# Reading a minibinder's interface with a Vagococcus RGS domain-containing protein

A phenylalanine sits in a loop of the target, an RGS domain-containing protein from Vagococcus, offering an oily ring at a site dotted with acidic side chains. Facing it is a helical minibinder of 80 residues. All structures and outcomes here are computed predictions, and none has been tested by experiment.

Target sequence: MSTLFNTVQYRLPDKDIQTFLSYIEERKLFQYLDYFLLDRQRFFPQFQEEMTYLDSDTTISQAFLDAHHYHVVSRTIDGDYLAANNQQVVVIPKSFHLNDLEYFNMPMIDFWVALEKGEIDSQFLPDFSSDMMEDIEEPIEESSTSLDEPPQKSNWFRRLFH

Starting binder: RYRADYRALRRRYGLPRNIAFRIIMLARLPDHIVNIYYPSYPREELEEYLEIYETARLANPELQARFARAAERLRAYLGR

Each mutant carries one change to the binder and is compared with the working design, the best version so far.

## The central helix and its flanks

Q: What happens on changing Phe21 to Leu, in the binder's central helix, helix 2?

A: The mutant comes out far behind in the prediction. Phe21 rests against target Phe124, Leu125 and Pro126, whereas leucine keeps only Pro126. The binder shifts, and its Arg3 loses a salt bridge to target Asp127. Leucine is probably too small to cover this hydrophobic patch, so Phe21 stays.

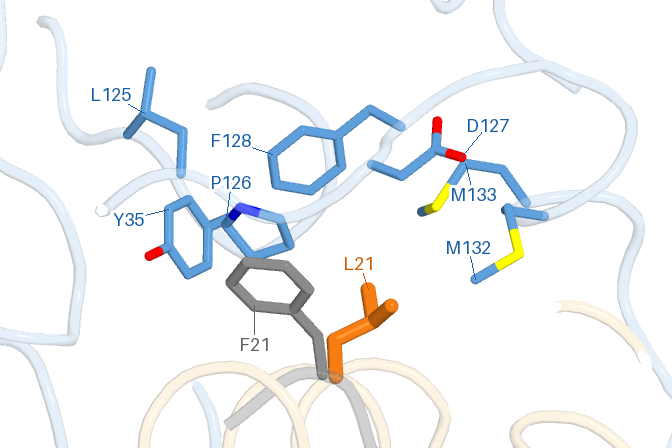
Phe21 to Leu, with the old side chain gray, the new one orange, and target residues including Leu125 and Pro126 blue. Each close-up shows one of several predicted models, with close polar atoms joined by dashes; the text goes by what most predictions agree on, which may be fewer bonds.

Q: How does Gly14 to Tyr fare, in the loop before helix 2?

A: The prediction is essentially unchanged, and glycine stays. Neither residue holds a steady contact with the target, so the ring seems to add little. Binder Ile19 leaves target Trp156 at no evident cost.

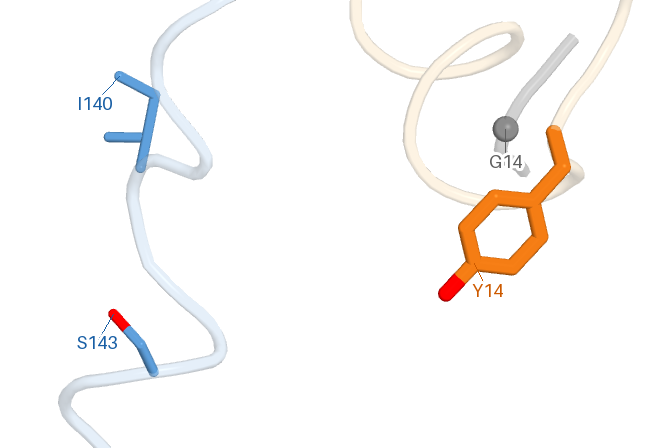
Gly14 to Tyr, with target Ile140 and Ser143.

Q: What about Ser40 to Asn, in helix 3?

A: The modelled interface deteriorates sharply, and serine is retained. Its hydroxyl hydrogen-bonds to target Lys94, while asparagine only grazes Lys94 and Asp78. The longer amide may fit this spot poorly.

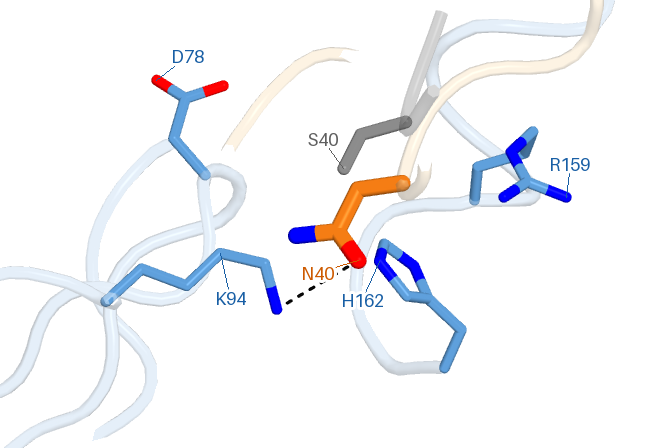
Ser40 to Asn, with target Asp78 and Lys94.

Q: What does Leu29 to Trp do, in the loop after helix 2?

A: It is predicted to impair binding severely and is dropped. Like leucine, tryptophan lies against target Phe124, and it adds a hydrogen bond to the Gln123 backbone, while binder Arg3 loses one to target Ser129. These contacts hardly explain so large a setback, though bulk may matter.

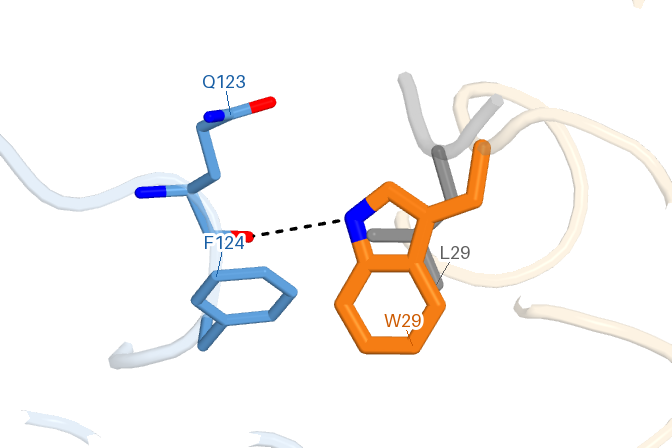
Leu29 to Trp, with target Gln123 and Phe124.

Q: What follows from Met25 to Lys, in helix 2?

A: This mutant comes out ahead in the prediction and becomes the working design. Methionine simply leans on target Asp78 and Phe124. Lysine keeps those contacts, forms salt bridges with Asp78 and Asp80, and hydrogen-bonds to target Tyr35 and the Phe124 backbone. A hydrocarbon stem with a positive tip apparently suits a site that is both oily and acidic. Binder Ser40 loses its bond to target Lys94, suggesting that this bond alone does not explain the asparagine result.

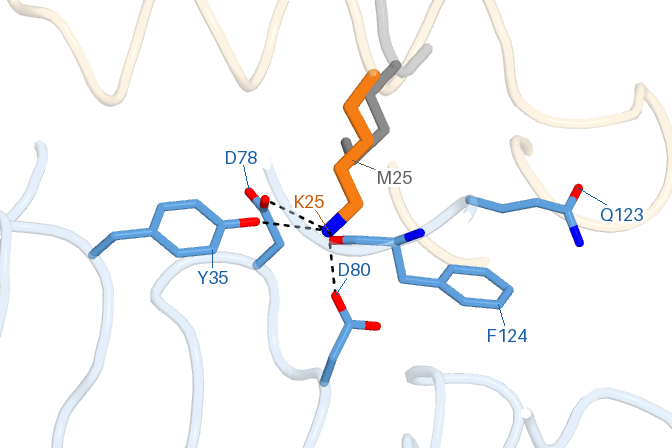
Met25 to Lys, with target Tyr35, Asp78, Asp80 and Phe124.

## Helix 2 beside the target's acidic loops

Q: With Lys25 in place, how does Arg22 to Tyr fare?

A: Predicted binding suffers greatly, so arginine stays. Arg22 makes a salt bridge with target Asp78 and a hydrogen bond to the Ile77 backbone. Tyrosine touches both residues and target Arg159 but forms neither bond, and the binder moves. Packing seems a poor substitute for these polar links.

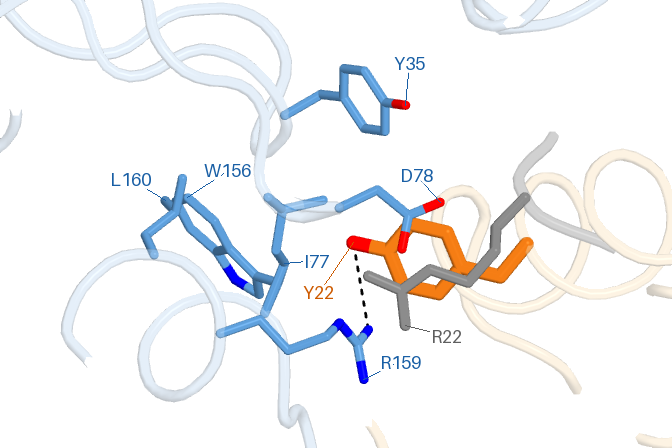
Arg22 to Tyr, with target Ile77, Asp78 and Arg159.

Q: And Arg17 to Gln, at the start of the same helix?

A: The two designs come out about level in the prediction, and Arg17 remains. Its salt bridge to target Asp34 and hydrogen bond to the Met133 backbone give way to a contact with target Ile136 as the binder resettles. Apparently some salt bridges are replaceable.

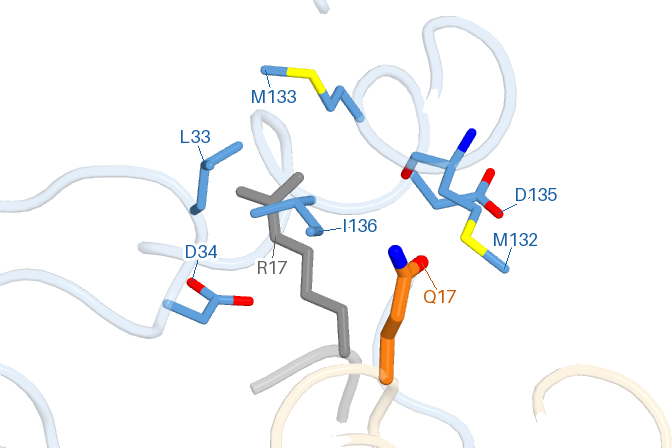
Arg17 to Gln, with target Asp34, Met133 and Ile136.

## Along the target's Phe124 loop

Q: What is the effect of Leu29 to Tyr?

A: The mutant falls far behind in the prediction and is set aside. Leucine now touches target Gln123 and Phe124, but tyrosine keeps only Phe124. The binder shifts, and its Arg22 loses the bond to target Ile77. Together with tryptophan, this suggests that large rings sit badly in this binder loop.

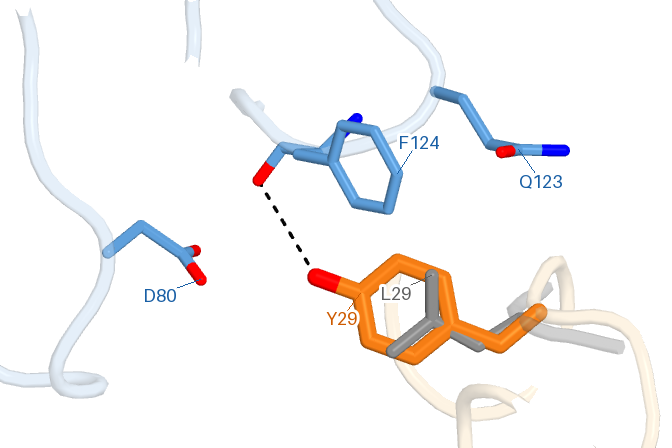
Leu29 to Tyr, with target Asp80, Gln123 and Phe124.

Q: How does Phe21 to Leu behave now that Lys25 is present?

A: It is again predicted to impair binding, though less severely, and is not kept. The ring here contacts target Tyr35, Leu125 and Pro126, while leucine meets Pro126 and Met132 in an altered pose. A broad aromatic face seems preferable in both settings.

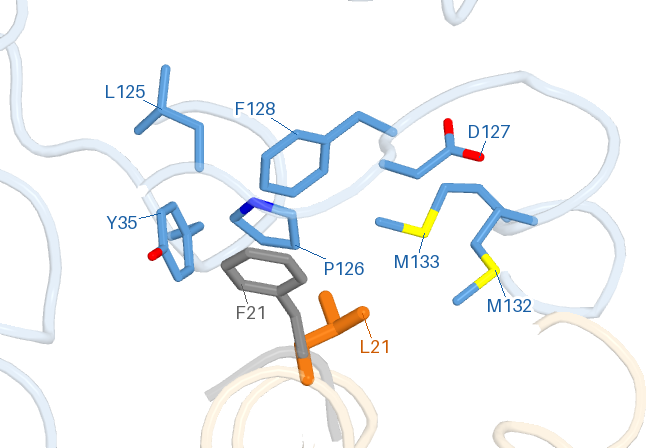
Phe21 to Leu, with target Tyr35, Leu125, Pro126 and Met132.

Q: What about Phe21 to Tyr?

A: The modelled interface improves, and Tyr21 joins the working design. As the binder adjusts, the ring holds on to target Tyr35 and Pro126, trades Leu125 for Phe128 and Asp131, and hydrogen-bonds to Asp131. Tyrosine probably helps by preserving aromatic packing while offering a hydroxyl to the patch's polar rim.

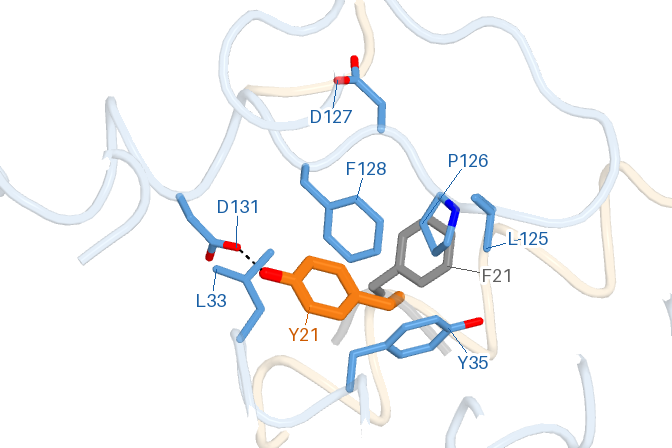
Phe21 to Tyr, with target Tyr35, Pro126, Phe128 and Asp131.

Q: What does Arg28 to Lys do, at the end of helix 2?

A: It is predicted to improve binding and is carried forward. Arginine only brushes target Ser122 and Leu125. Lysine hydrogen-bonds to the backbone of each and forms a salt bridge with target Asp127. The charge is the same, so the compact tip probably fits this loop better. Binder Pro30 also gains contact with target Phe124, although binder Lys25 gives up its hydrogen bond to Tyr35 and its salt bridge to Asp78.

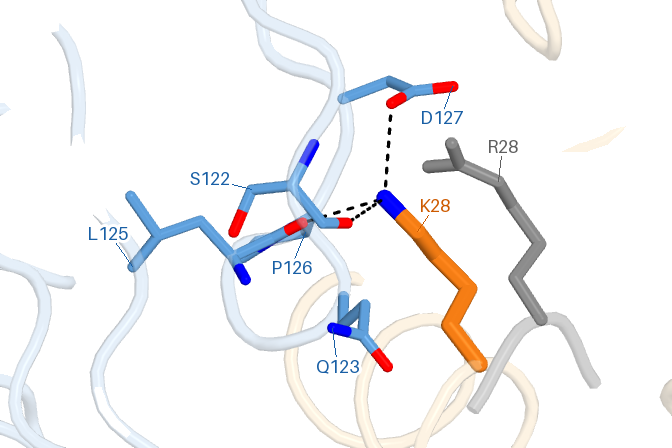
Arg28 to Lys, with target Ser122, Leu125 and Asp127.

## Around target Asp80 and Lys94

Q: With Tyr21 and Lys28 in place, what comes of Lys25 to Ala?

A: Alanine comes out behind in the prediction, so lysine stays. Contact with target Pro126 survives, but the Asp80 salt bridge, the Phe124 backbone bond and the packing against Asp78 disappear, and the binder shifts. A methyl group presumably cannot reach these partners, and it offers them no charge.

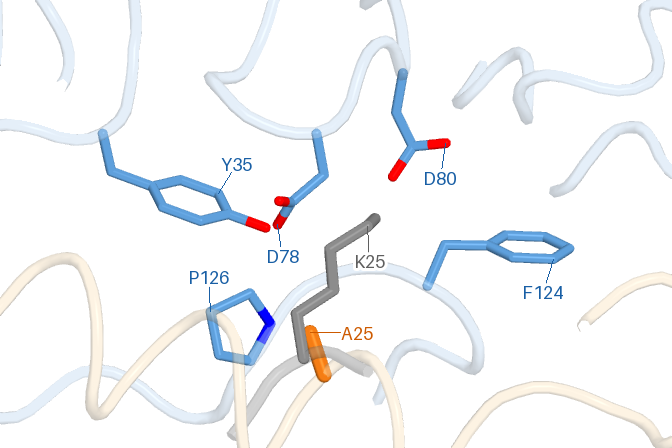
Lys25 to Ala, with target Asp78, Asp80, Phe124 and Pro126.

Q: And Lys25 to Arg?

A: The modelled interface deteriorates greatly, and the change is dropped. Arginine keeps the bonds to target Asp80 and Phe124 and adds others to Tyr35 and Asp78, so its own contacts do not explain the result. However, the binder moves: its Arg22 loses the bond to target Ile77, and its Lys28 the salt bridge to target Asp127. Accommodating the larger tip may disturb these neighbours.

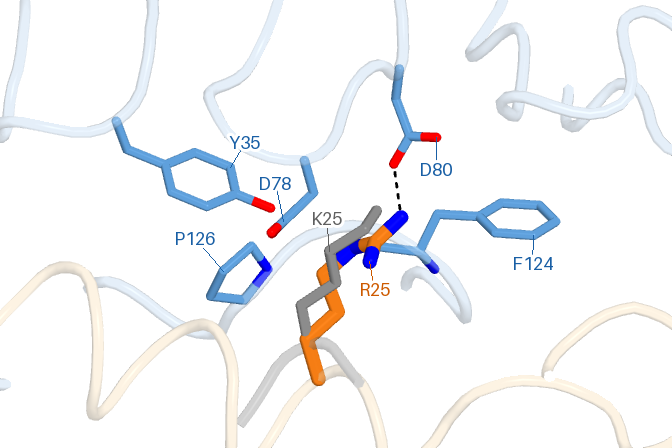
Lys25 to Arg, with target Tyr35, Asp78, Asp80 and Phe124.

Q: How does Ile36 to Glu fare, in helix 3?

A: It is predicted to impair binding, and isoleucine remains. Ile36 nestles against target Lys94 and Ser95, while glutamate touches only Ser95 and forms no salt bridge with Lys94. The pose changes, and binder Lys28 loses its bridge to target Asp127. Nonpolar packing seems more useful here than an opposite charge.

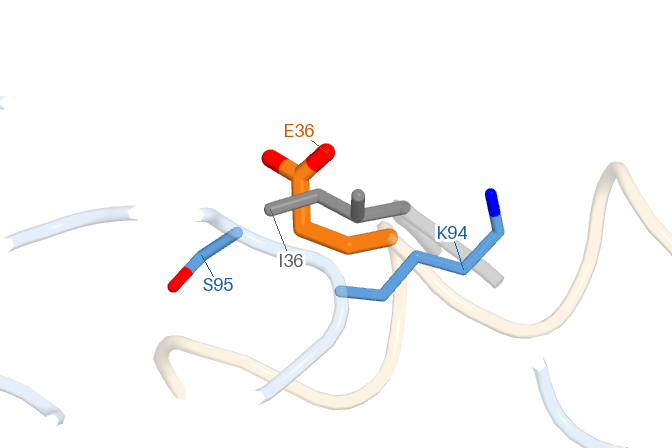
Ile36 to Glu, with target Lys94 and Ser95.

## Around target Ile77

Q: What does Arg22 to Tyr do in the current working design?

A: Once more it lands far behind in the prediction and is discarded. Tyrosine lies against target Ile77 and Asp78 without arginine's backbone hydrogen bond or salt bridge, and the binder shifts. The newer contacts elsewhere apparently cannot compensate.

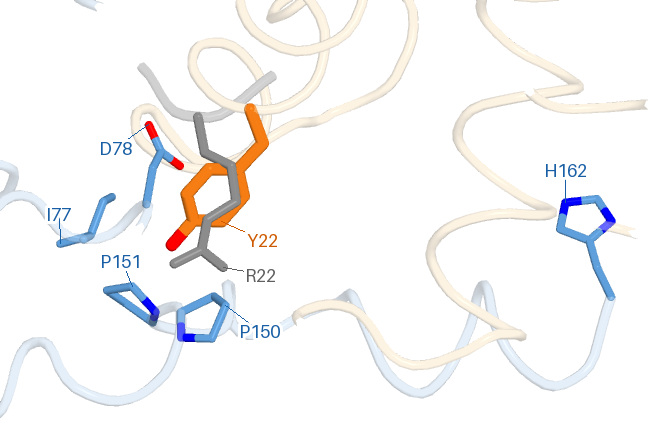
Arg22 to Tyr, with target Ile77 and Asp78.

Q: What about Asn18 to Leu, a helical turn earlier?

A: A large loss of binding is predicted, so Asn18 stays. Asparagine sits against target Asp34 and Ile77; leucine keeps Asp34 but exchanges Ile77 for Tyr35 and Leu160. The binder moves, and its Tyr21 parts from target Tyr35. The oilier side chain may compete for that ring.

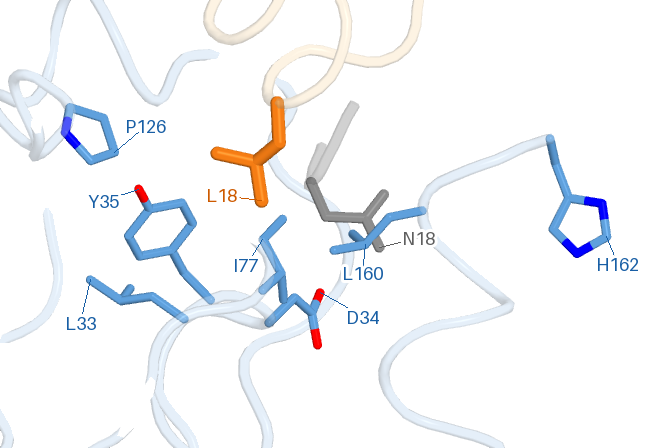
Asn18 to Leu, with target Asp34, Tyr35, Ile77 and Leu160.

Q: What happens on changing Arg22 to Lys?

A: The modelled interface deteriorates sharply, and arginine is retained. In the shifted complex, lysine touches target Ile77 but makes neither the backbone bond nor the Asp78 salt bridge. Since tyrosine also falls short, this position probably needs arginine's reach and forked hydrogen-bonding tip as well as its charge.

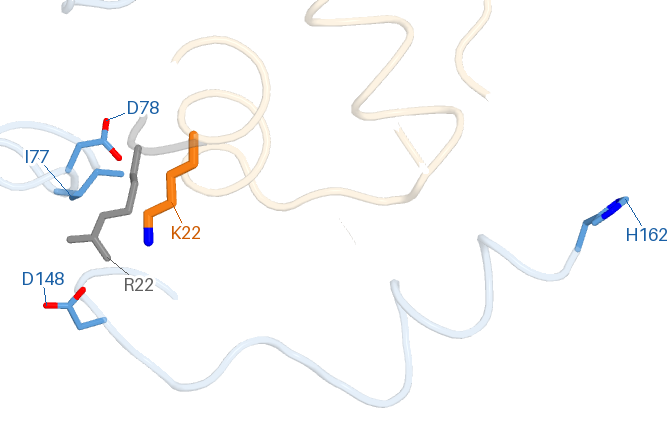
Arg22 to Lys, with target Ile77 and Asp78.

## The whole interface

The best design combines Met25 to Lys, Phe21 to Tyr and Arg28 to Lys. It comes out far ahead of the start in the prediction, and its interface is modelled with confidence.

Final binder: RYRADYRALRRRYGLPRNIAYRIIKLAKLPDHIVNIYYPSYPREELEEYLEIYETARLANPELQARFARAAERLRAYLGR

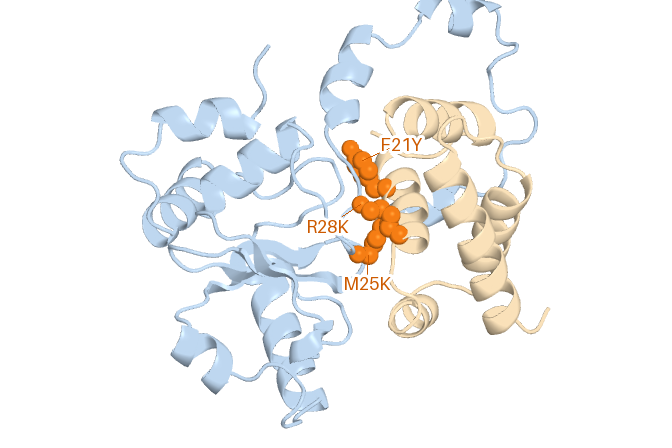
The final complex, with the target pale blue, the binder pale orange and the changed side chains as orange spheres.

The predictions favor a binder whose helix 2 carries the interface with carefully matched positive side chains: arginine at 22 for target Ile77 and Asp78, lysine at 25 for target Asp80 and the Phe124 backbone, and lysine at 28 for target Asp127 and the nearby backbone. At 21 they favor an aromatic ring, preferably tyrosine, against target Tyr35, Pro126 and Phe128, although its bond to Asp131 is absent from the final model.

Around this core, they favor keeping the binder's small polar Asn18 and Ser40 and its aliphatic Leu29 and Ile36. They argue against large rings at 29, leucine at 18 or 21, tyrosine at 22, alanine at 25, glutamate at 36 and asparagine at 40. They also warn against treating lysine and arginine as interchangeable, since positions 22, 25 and 28 each prefer one over the other.